Reshaping a minibinder's interface with a PaaI family thioesterase

The starting design is an 87-residue minibinder that lays a helix and a strand against a PaaI family thioesterase from Pseudomonadota. All structures and binding outcomes here are computed, and none is measured.

Target sequence: MTLLDVTMAVAARSLQRDMGCVTIEMKTSFMQPARGPLVAKGVVLHRTRSMAYTEARVFDASGRLCSHATGTLKYM

Starting design: SREEIKEAVVDLFVEEAEERGLSVQEVMTDVMQFLLAVAAADGEPVEMEVEVGDDGDDEDEIREVLREMLEQLSDETLERVLRILSQ

The two are predicted to dock like this:
């Protein structure tokens, strides 16, 4: 279980009183080891009133994709 | 203040990353997606980009990445993130 999974589980419990946000799914693929300077780019691909769909990508200095992650969060 | 909130949030994320042995890559992807989801709930911009220097395993570089992410959040979103993490 990743740091983000644990943090989101705690956050979902805390937010349930006011806003509520729970992680439904997170998937990370590691294509290659990250070396040297890195750039991460994150985006919300789609948001509804109840859901956020997220993506994050990490690139090395050569522009090669080192890891790719997607997430689905439900606002409660 | 904003700077105090940022450092408190950084400390909480670093503590968790150390306990789980997370790489800079994992911090960059996992934390970024969480912050973007929280920011989106506030109607904030839905994109984020961060850079880290030469070596990704140093705690100081993890802290720099986290500060760069948090600097892109509004005060409202940052305060909410702290509330979420602090219980």
């Amino acid at each position: 279980m990743t740091l983000l999974d644990v943090t989101m589980a705690v956050a979902a419990r805390s937010l349930q009183r006011d806003m509520g946000c729970v992680t439904i799914e997170m998937k990370t693929s590691f294509m290659q080891p990250a070396r040297g300077p890195l750039v991460a780019k994150g985006v919300v691909l789609h948001r509804t009133r109840s859901m956020a769909y997220t993506e994050a990508r990490v690139f090395d200095a050569s522009g090669r994709l080192c890891s790719h992650a997607t997430g689905t969060l439900k606002y409660m | 203040s904003r700077e105090e909130i940022k450092e408190a949030v950084v400390d909480l994320f670093v503590e968790e990353a150390e306990e789980r042995g997370l790489s800079v890559q994992e911090v960059m992807t996992d934390v970024m997606q969480f912050l973007l989801a929280v920011a989106a709930a506030d109607g904030e911009p839905v994109e984020m980009e961060v850079e880290v220097g030469d070596d990704g395993d140093d705690e100081d570089e993890i802290r720099e990445v986290l500060r760069e992410m948090l600097e892109q959040l509004s005060d409202e979103t940052l305060e909410r993130v702290l509330r979420i993490l602090s219980q």

The binder's strand pairs with a target strand, its Val46, Met48, Val50 and Val52 making backbone hydrogen bonds to target Val44, Gly42, Ala40 and Leu38. The binder's second helix crosses the target's sheet, from Gln25 against target Phe30 to Ala41 against target Tyr75. Its fourth helix rests on target Ala11, Leu15 and Met19. Each candidate makes replacements in the best binder so far, called the reference.

Changing aspartate 30 to glutamate is predicted to boost binding. The aspartate hydrogen-bonds to target Thr2 and touches Leu4, whereas the glutamate sits near the like charge of target Asp5, which hardly explains a gain. The benefit may come from binder Gln25, which trades its hydrogen bond with target Ser67 for bonds to the backbone of Gln32, Ala34 and Cys66. Glu30 is carried forward.

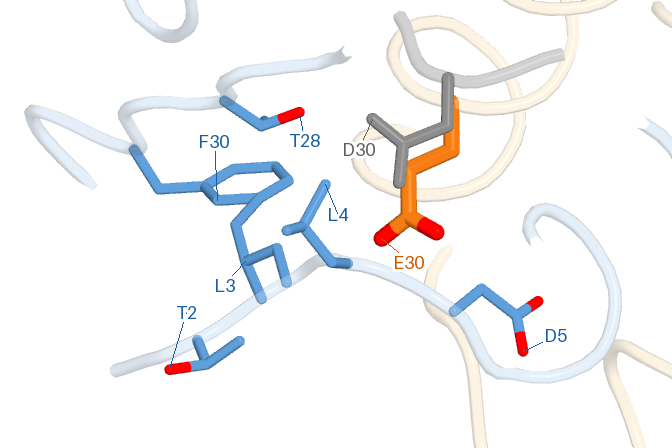
Aspartate 30 (gray) to glutamate (orange), with target residues including Thr2, Leu4 and Asp5 in blue. Only one of the repeated predictions is pictured each time, with dashes for its possible hydrogen bonds; the text goes by what most predictions agree on, which may be fewer bonds.

Replacing methionine 48 with tryptophan and arginine 83 with tyrosine leaves predicted binding about the same. Position 48 holds target Gly42 through its backbone, which either side chain allows. Binder Tyr83 gives up the arginine's salt bridge to target Asp18, with no evident net cost. The reference stays.

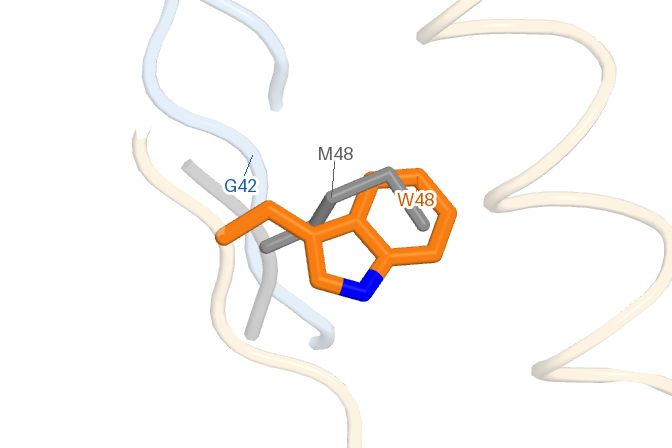
Methionine 48 to tryptophan, beside target Gly42.

Glutamine 33 to arginine, with aspartate 55 to glutamate, is predicted to make little difference. The arginine still lies against target Met26, Ala69 and Thr70, exchanging a hydrogen bond to Thr54 for bonds to Thr28 and the Lys27 backbone, apparently an even trade. Binder Glu55 only grazes a target loop. Neither is kept.

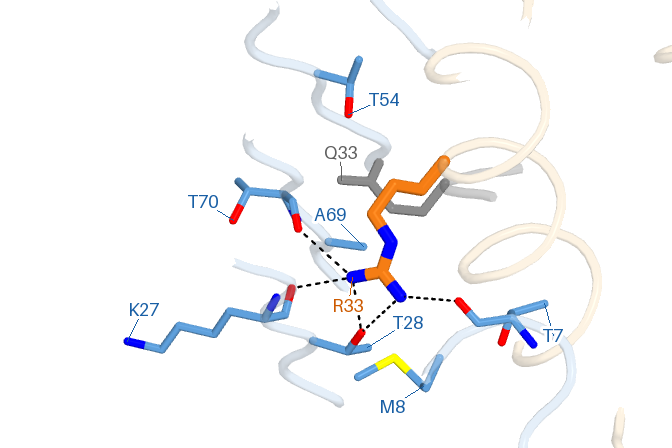
Glutamine 33 to arginine, among target Lys27, Thr28, Thr54 and Thr70.

With glycine 53 changed to serine, predicted binding holds steady. Both residues merely brush target Pro37, so the added hydroxyl seems to find no partner, and the reference is unchanged.

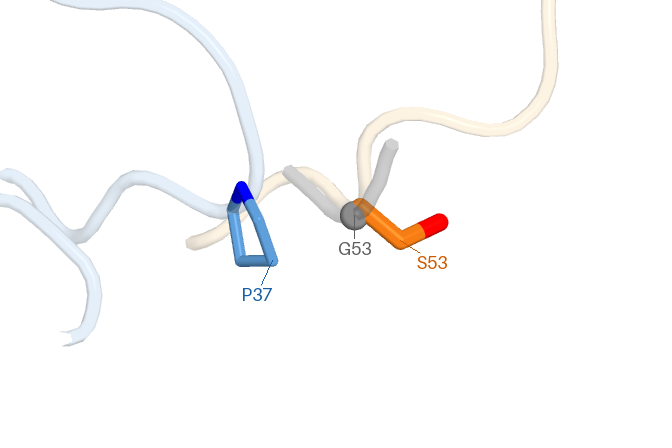
Glycine 53 to serine, near target Pro37.

A candidate combining aspartate 42 to proline and glutamate 49 to glutamine is predicted to diminish binding. The proline meets target Arg47, but the glutamine loses the glutamate's packing against target Val39 and Lys41, and the whole binder shifts. Proline lacks the backbone hydrogen that helices use and may distort this one, though the two effects cannot be separated. Both are dropped.

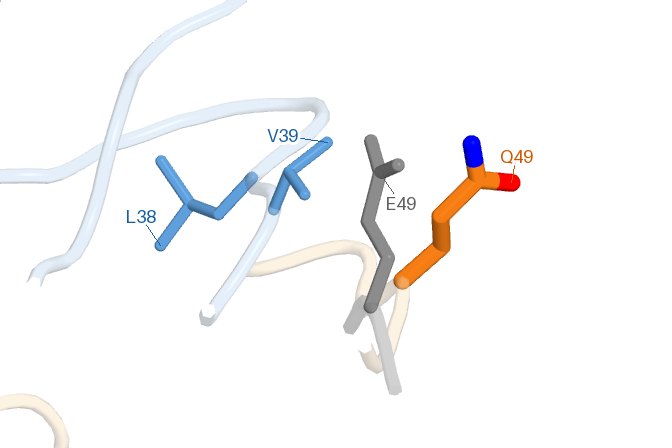
Glutamate 49 to glutamine near target Leu38 and Val39, with the old binder laid onto the new pose.

On its own, glutamate 49 to aspartate has no clear effect on predicted binding. The shorter acid also gives up the packing against target Val39 and Lys41, which suggests that this contact is dispensable. The reference keeps its glutamate.

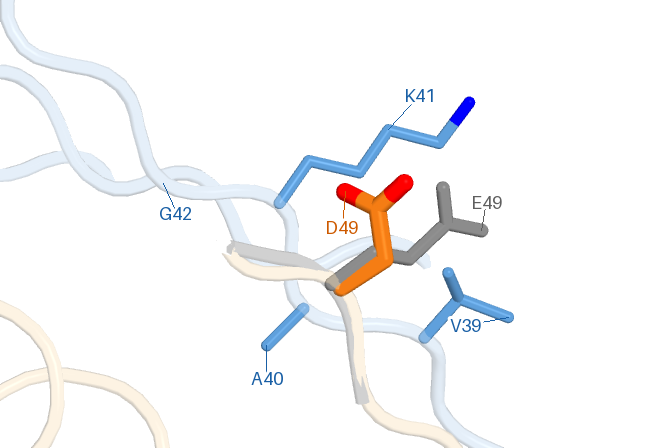
Glutamate 49 to aspartate, alongside target Val39, Ala40, Lys41 and Gly42.

Aspartate 55 to glutamine and glutamine 87 to histidine are together predicted to leave binding as it is. Position 55 has no lasting contact in either form, and the histidine loses a hydrogen bond to target Ser14. Such a bond at the chain's end probably contributes little. Neither replacement is adopted.

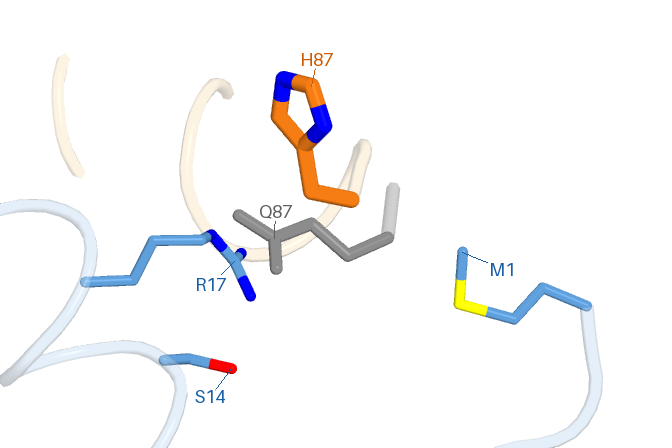
Glutamine 87 to histidine, with target Met1, Ser14 and Arg17.

Changing phenylalanine 34 to aspartate is predicted to diminish binding sharply. The ring rests on target Met8 and Ala11, while the aspartate scarcely reaches Leu15, Gln16 and Leu73. The likely cost is twofold: hydrophobic packing disappears, and a charge that prefers water enters largely nonpolar surroundings. Binder Phe34 stays.

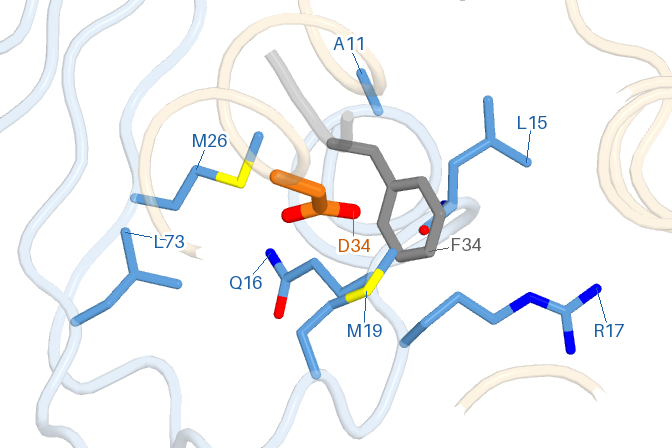
Phenylalanine 34 to aspartate, among target Ala11, Leu15, Gln16 and Leu73.

Pairing glutamine 25 to leucine with alanine 37 to asparagine is predicted to boost binding. The leucine abandons the glutamine's hydrogen bonds to the target backbone and nestles against target Phe30, Val58, Cys66 and Ser67, a mostly nonpolar patch suited to its branched hydrocarbon. The asparagine spans a gap the alanine leaves, hydrogen-bonding to target Thr54 and touching Leu73. Either or both could supply the gain, and both enter the reference.

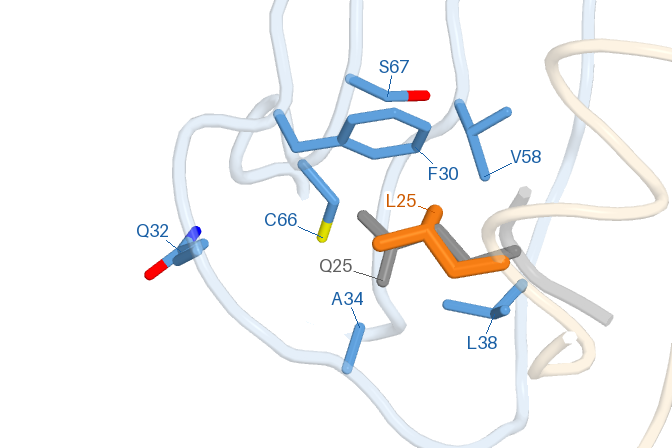
Glutamine 25 to leucine, with target Phe30, Val58, Cys66 and Ser67.

Predicted binding is essentially unchanged by alanine 40 to serine plus alanine 41 to glycine. The serine stays against target Val44 and hydrogen-bonds to Arg47 and Tyr75. The glycine loses the alanine's contacts with target Leu15, Met19 and Cys21, but its backbone bonds to Tyr75. New polar contacts may offset lost packing. Both alanines remain.

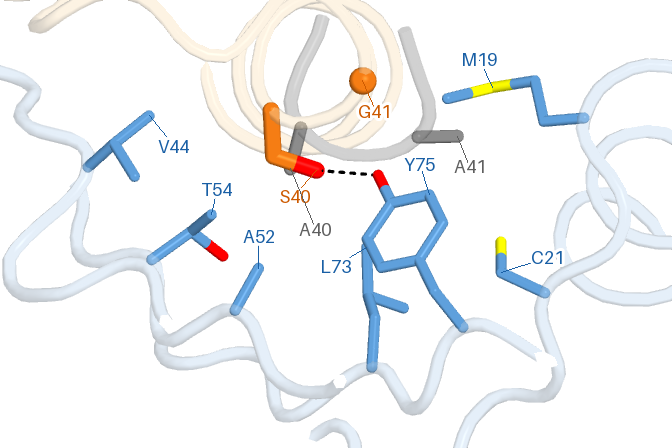
Alanine 40 to serine and alanine 41 to glycine, near target Met19, Cys21, Val44 and Tyr75.

Leucine 22 to threonine, together with aspartate 57 to tyrosine, is predicted to be neutral. The threonine touches target Leu3 as the leucine does, and the tyrosine adds a hydrogen bond to the backbone of target Gly36. A bond between loops may gain little over bonds to water. The candidate is set aside.

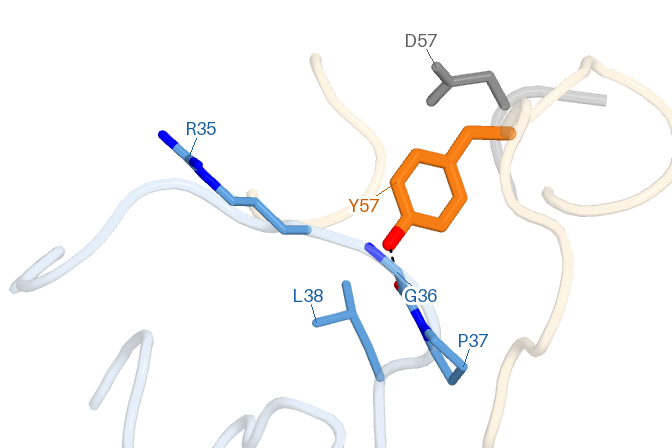
Aspartate 57 to tyrosine, beside target Arg35, Gly36 and Pro37.

Changing glutamate 26 to glutamine and glutamine 87 to valine is predicted to diminish binding. Position 26 loses its charge but still leans on target Phe30, while the valine forfeits a hydrogen bond to target Arg17. Since histidine at 87 also loses contact without a penalty, the contacts do not settle the cause. The reference stands.

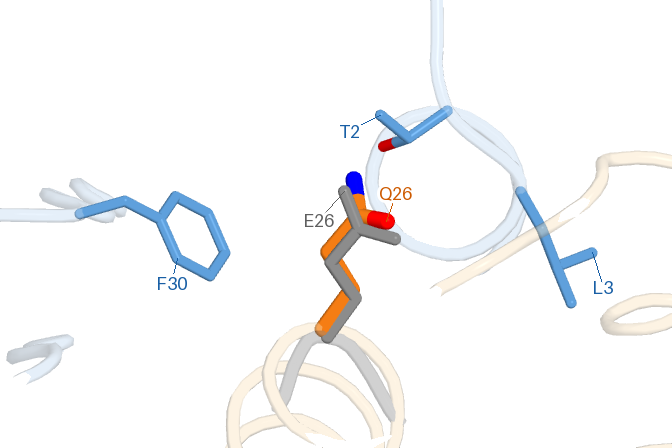
Glutamate 26 to glutamine, with target Thr2, Leu3 and Phe30.

Leucine 22 to methionine and proline 45 to asparagine are jointly predicted to boost binding. The methionine lets go of target Leu3 and finds no stable partner. The asparagine hydrogen-bonds to target Arg47, where the proline makes no lasting contact. An amide oxygen suits arginine's hydrogen-bond donors, making this a plausible source of the gain, although it is not tested alone. Both replacements are carried forward.

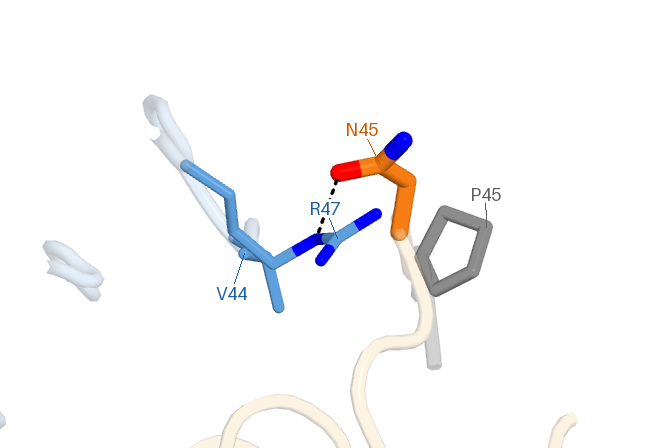
Proline 45 to asparagine, near target Val44 and Arg47.

Little changes in predicted binding with glutamate 26 to aspartate and aspartate 54 to glutamine. Position 26 draws back from target Phe30 and position 54 from target Pro37, so neither contact appears essential. The reference is retained.

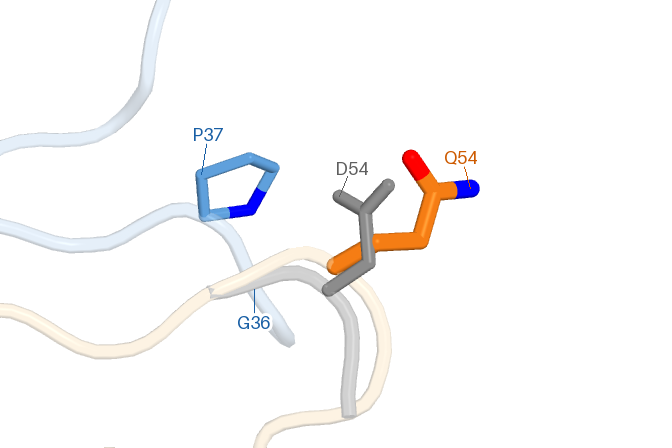
Aspartate 54 to glutamine, beside target Gly36 and Pro37.

The candidate with leucine 25 to serine and glutamate 49 to serine is predicted to diminish binding. Binder Ser25 is too small to cover the target patch around Phe30 and Val58, and binder Ser49 only skims target Val39 and Lys41. Because aspartate at 49 sheds that packing harmlessly, the missing leucine is the likelier cause, though the lost charge may matter too. Neither serine is kept.

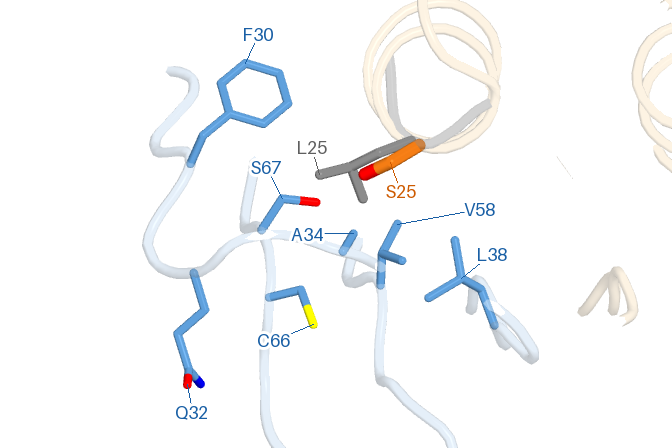
Leucine 25 to serine, facing target Phe30, Val58, Cys66 and Ser67.

Glutamate 16 to alanine, combined with glutamate 49 to aspartate, leaves predicted binding level. The alanine removes a like charge near target Asp5 and touches Leu4 in place of Val6, while the aspartate now forms a salt bridge with target Lys41. Both look favorable, so the contacts do not explain the lack of gain. The reference stays.

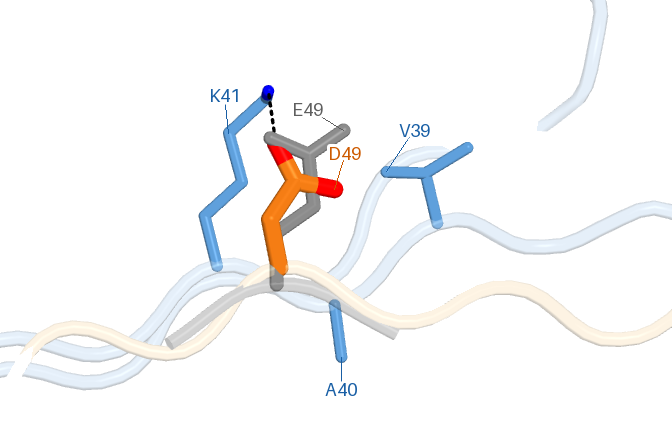
Glutamate 49 to aspartate, with target Val39, Ala40 and Lys41.

Binding is predicted to stay much the same with glutamine 33 to arginine and glutamate 51 to alanine. The arginine again trades the bond to target Thr54 for bonds to Thr28 and nearby backbone, suggesting that this site accepts either long polar side chain. The alanine loosens a contact with target Val39. Neither is adopted.

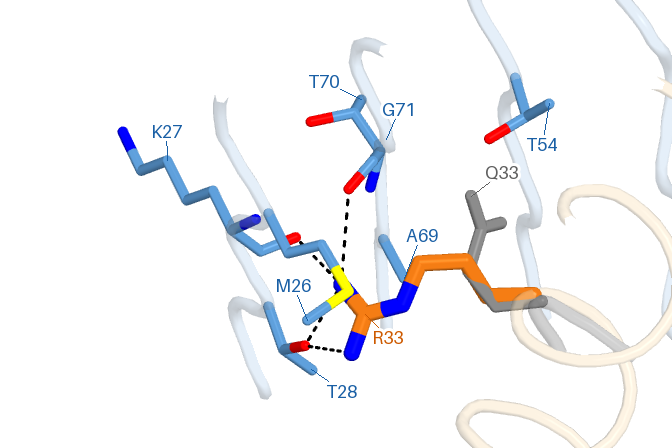
Glutamine 33 to arginine, among target Met26, Lys27, Thr28, Thr54 and Thr70.

Threonine 29 to valine with alanine 40 to aspartate is predicted to diminish binding greatly. In the reference, the threonine touches target Phe30 and hydrogen-bonds to Ser67, and the alanine sits against target Val44. The candidate cannot be placed reliably on the target, so its contacts are unknown. Valine lacks the bonding hydroxyl, and aspartate may force a charge into a tight space, but either could be responsible. Both are discarded.

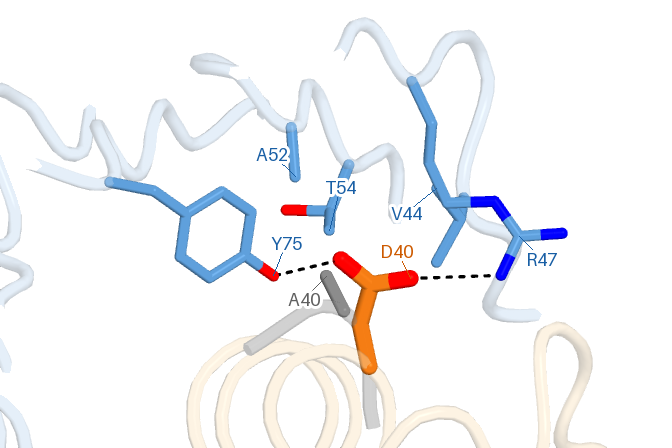
Alanine 40 to aspartate, with target Val44, Arg47 and Tyr75.

Changing alanine 41 to aspartate and valine 50 to leucine is predicted to diminish binding. The aspartate hydrogen-bonds to target Tyr75 but leaves Met19 and Cys21, lying against Leu15 and Leu73. The leucine preserves the backbone bond to target Ala40 and adds packing there. A charge among nonpolar side chains seems the more probable cause, and the reference is kept.

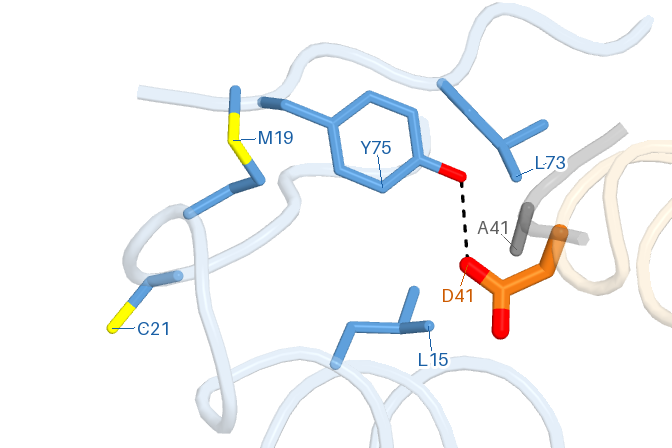
Alanine 41 to aspartate, among target Leu15, Met19, Cys21, Leu73 and Tyr75.

The best design overall carries leucine 22 to methionine, glutamine 25 to leucine, aspartate 30 to glutamate, alanine 37 to asparagine and proline 45 to asparagine. Together they are predicted to boost binding greatly over the start, and the interface is modelled with confidence.

Final design: SREEIKEAVVDLFVEEAEERGMSVLEVMTEVMQFLLNVAAADGENVEMEVEVGDDGDDEDEIREVLREMLEQLSDETLERVLRILSQ

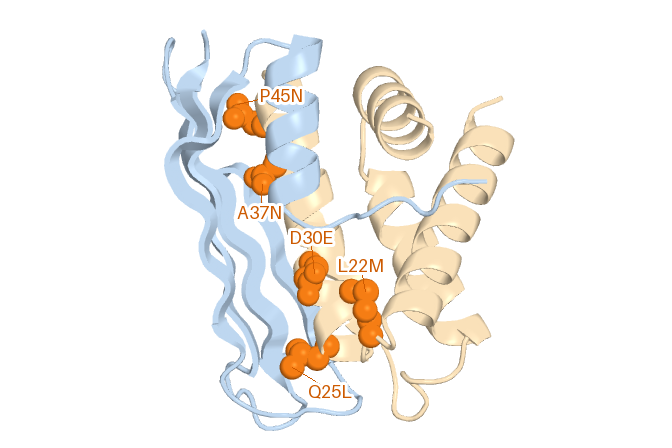
The final complex, with the target pale blue, the binder pale orange and the side chains that differ from the start as orange spheres.

Against this target, the predictions favor a binder strand paired with target residues 38 to 44 and a helix fitted closely across the sheet. The strand holds largely through its backbone, and it tolerates some side-chain changes at binder positions 48, 49 and 51.

The helix appears more selective. The predictions favor hydrophobic side chains at binder position 25, against target Phe30 and Val58, and at 34, against target Ala11. They favor hydrogen-bonding groups facing the sheet's hydroxyls: binder Thr29 at target Ser67, and binder Gln33 and Asn37 at target Thr54, with arginine also tolerated at 33. Small, uncharged residues suit binder positions 40 and 41, and glutamate is preferred to aspartate at 30. Beyond the helix, binder Asn45 offers target Arg47 a partner. Apart from those at 30 and 34, these preferences rest on paired replacements.

The predictions argue most clearly against aspartate at binder position 34, and more tentatively against aspartate at 40 or 41, serine at 25 and proline at 42. Extra hydrogen bonds or salt bridges at the margins do not reliably boost predicted binding.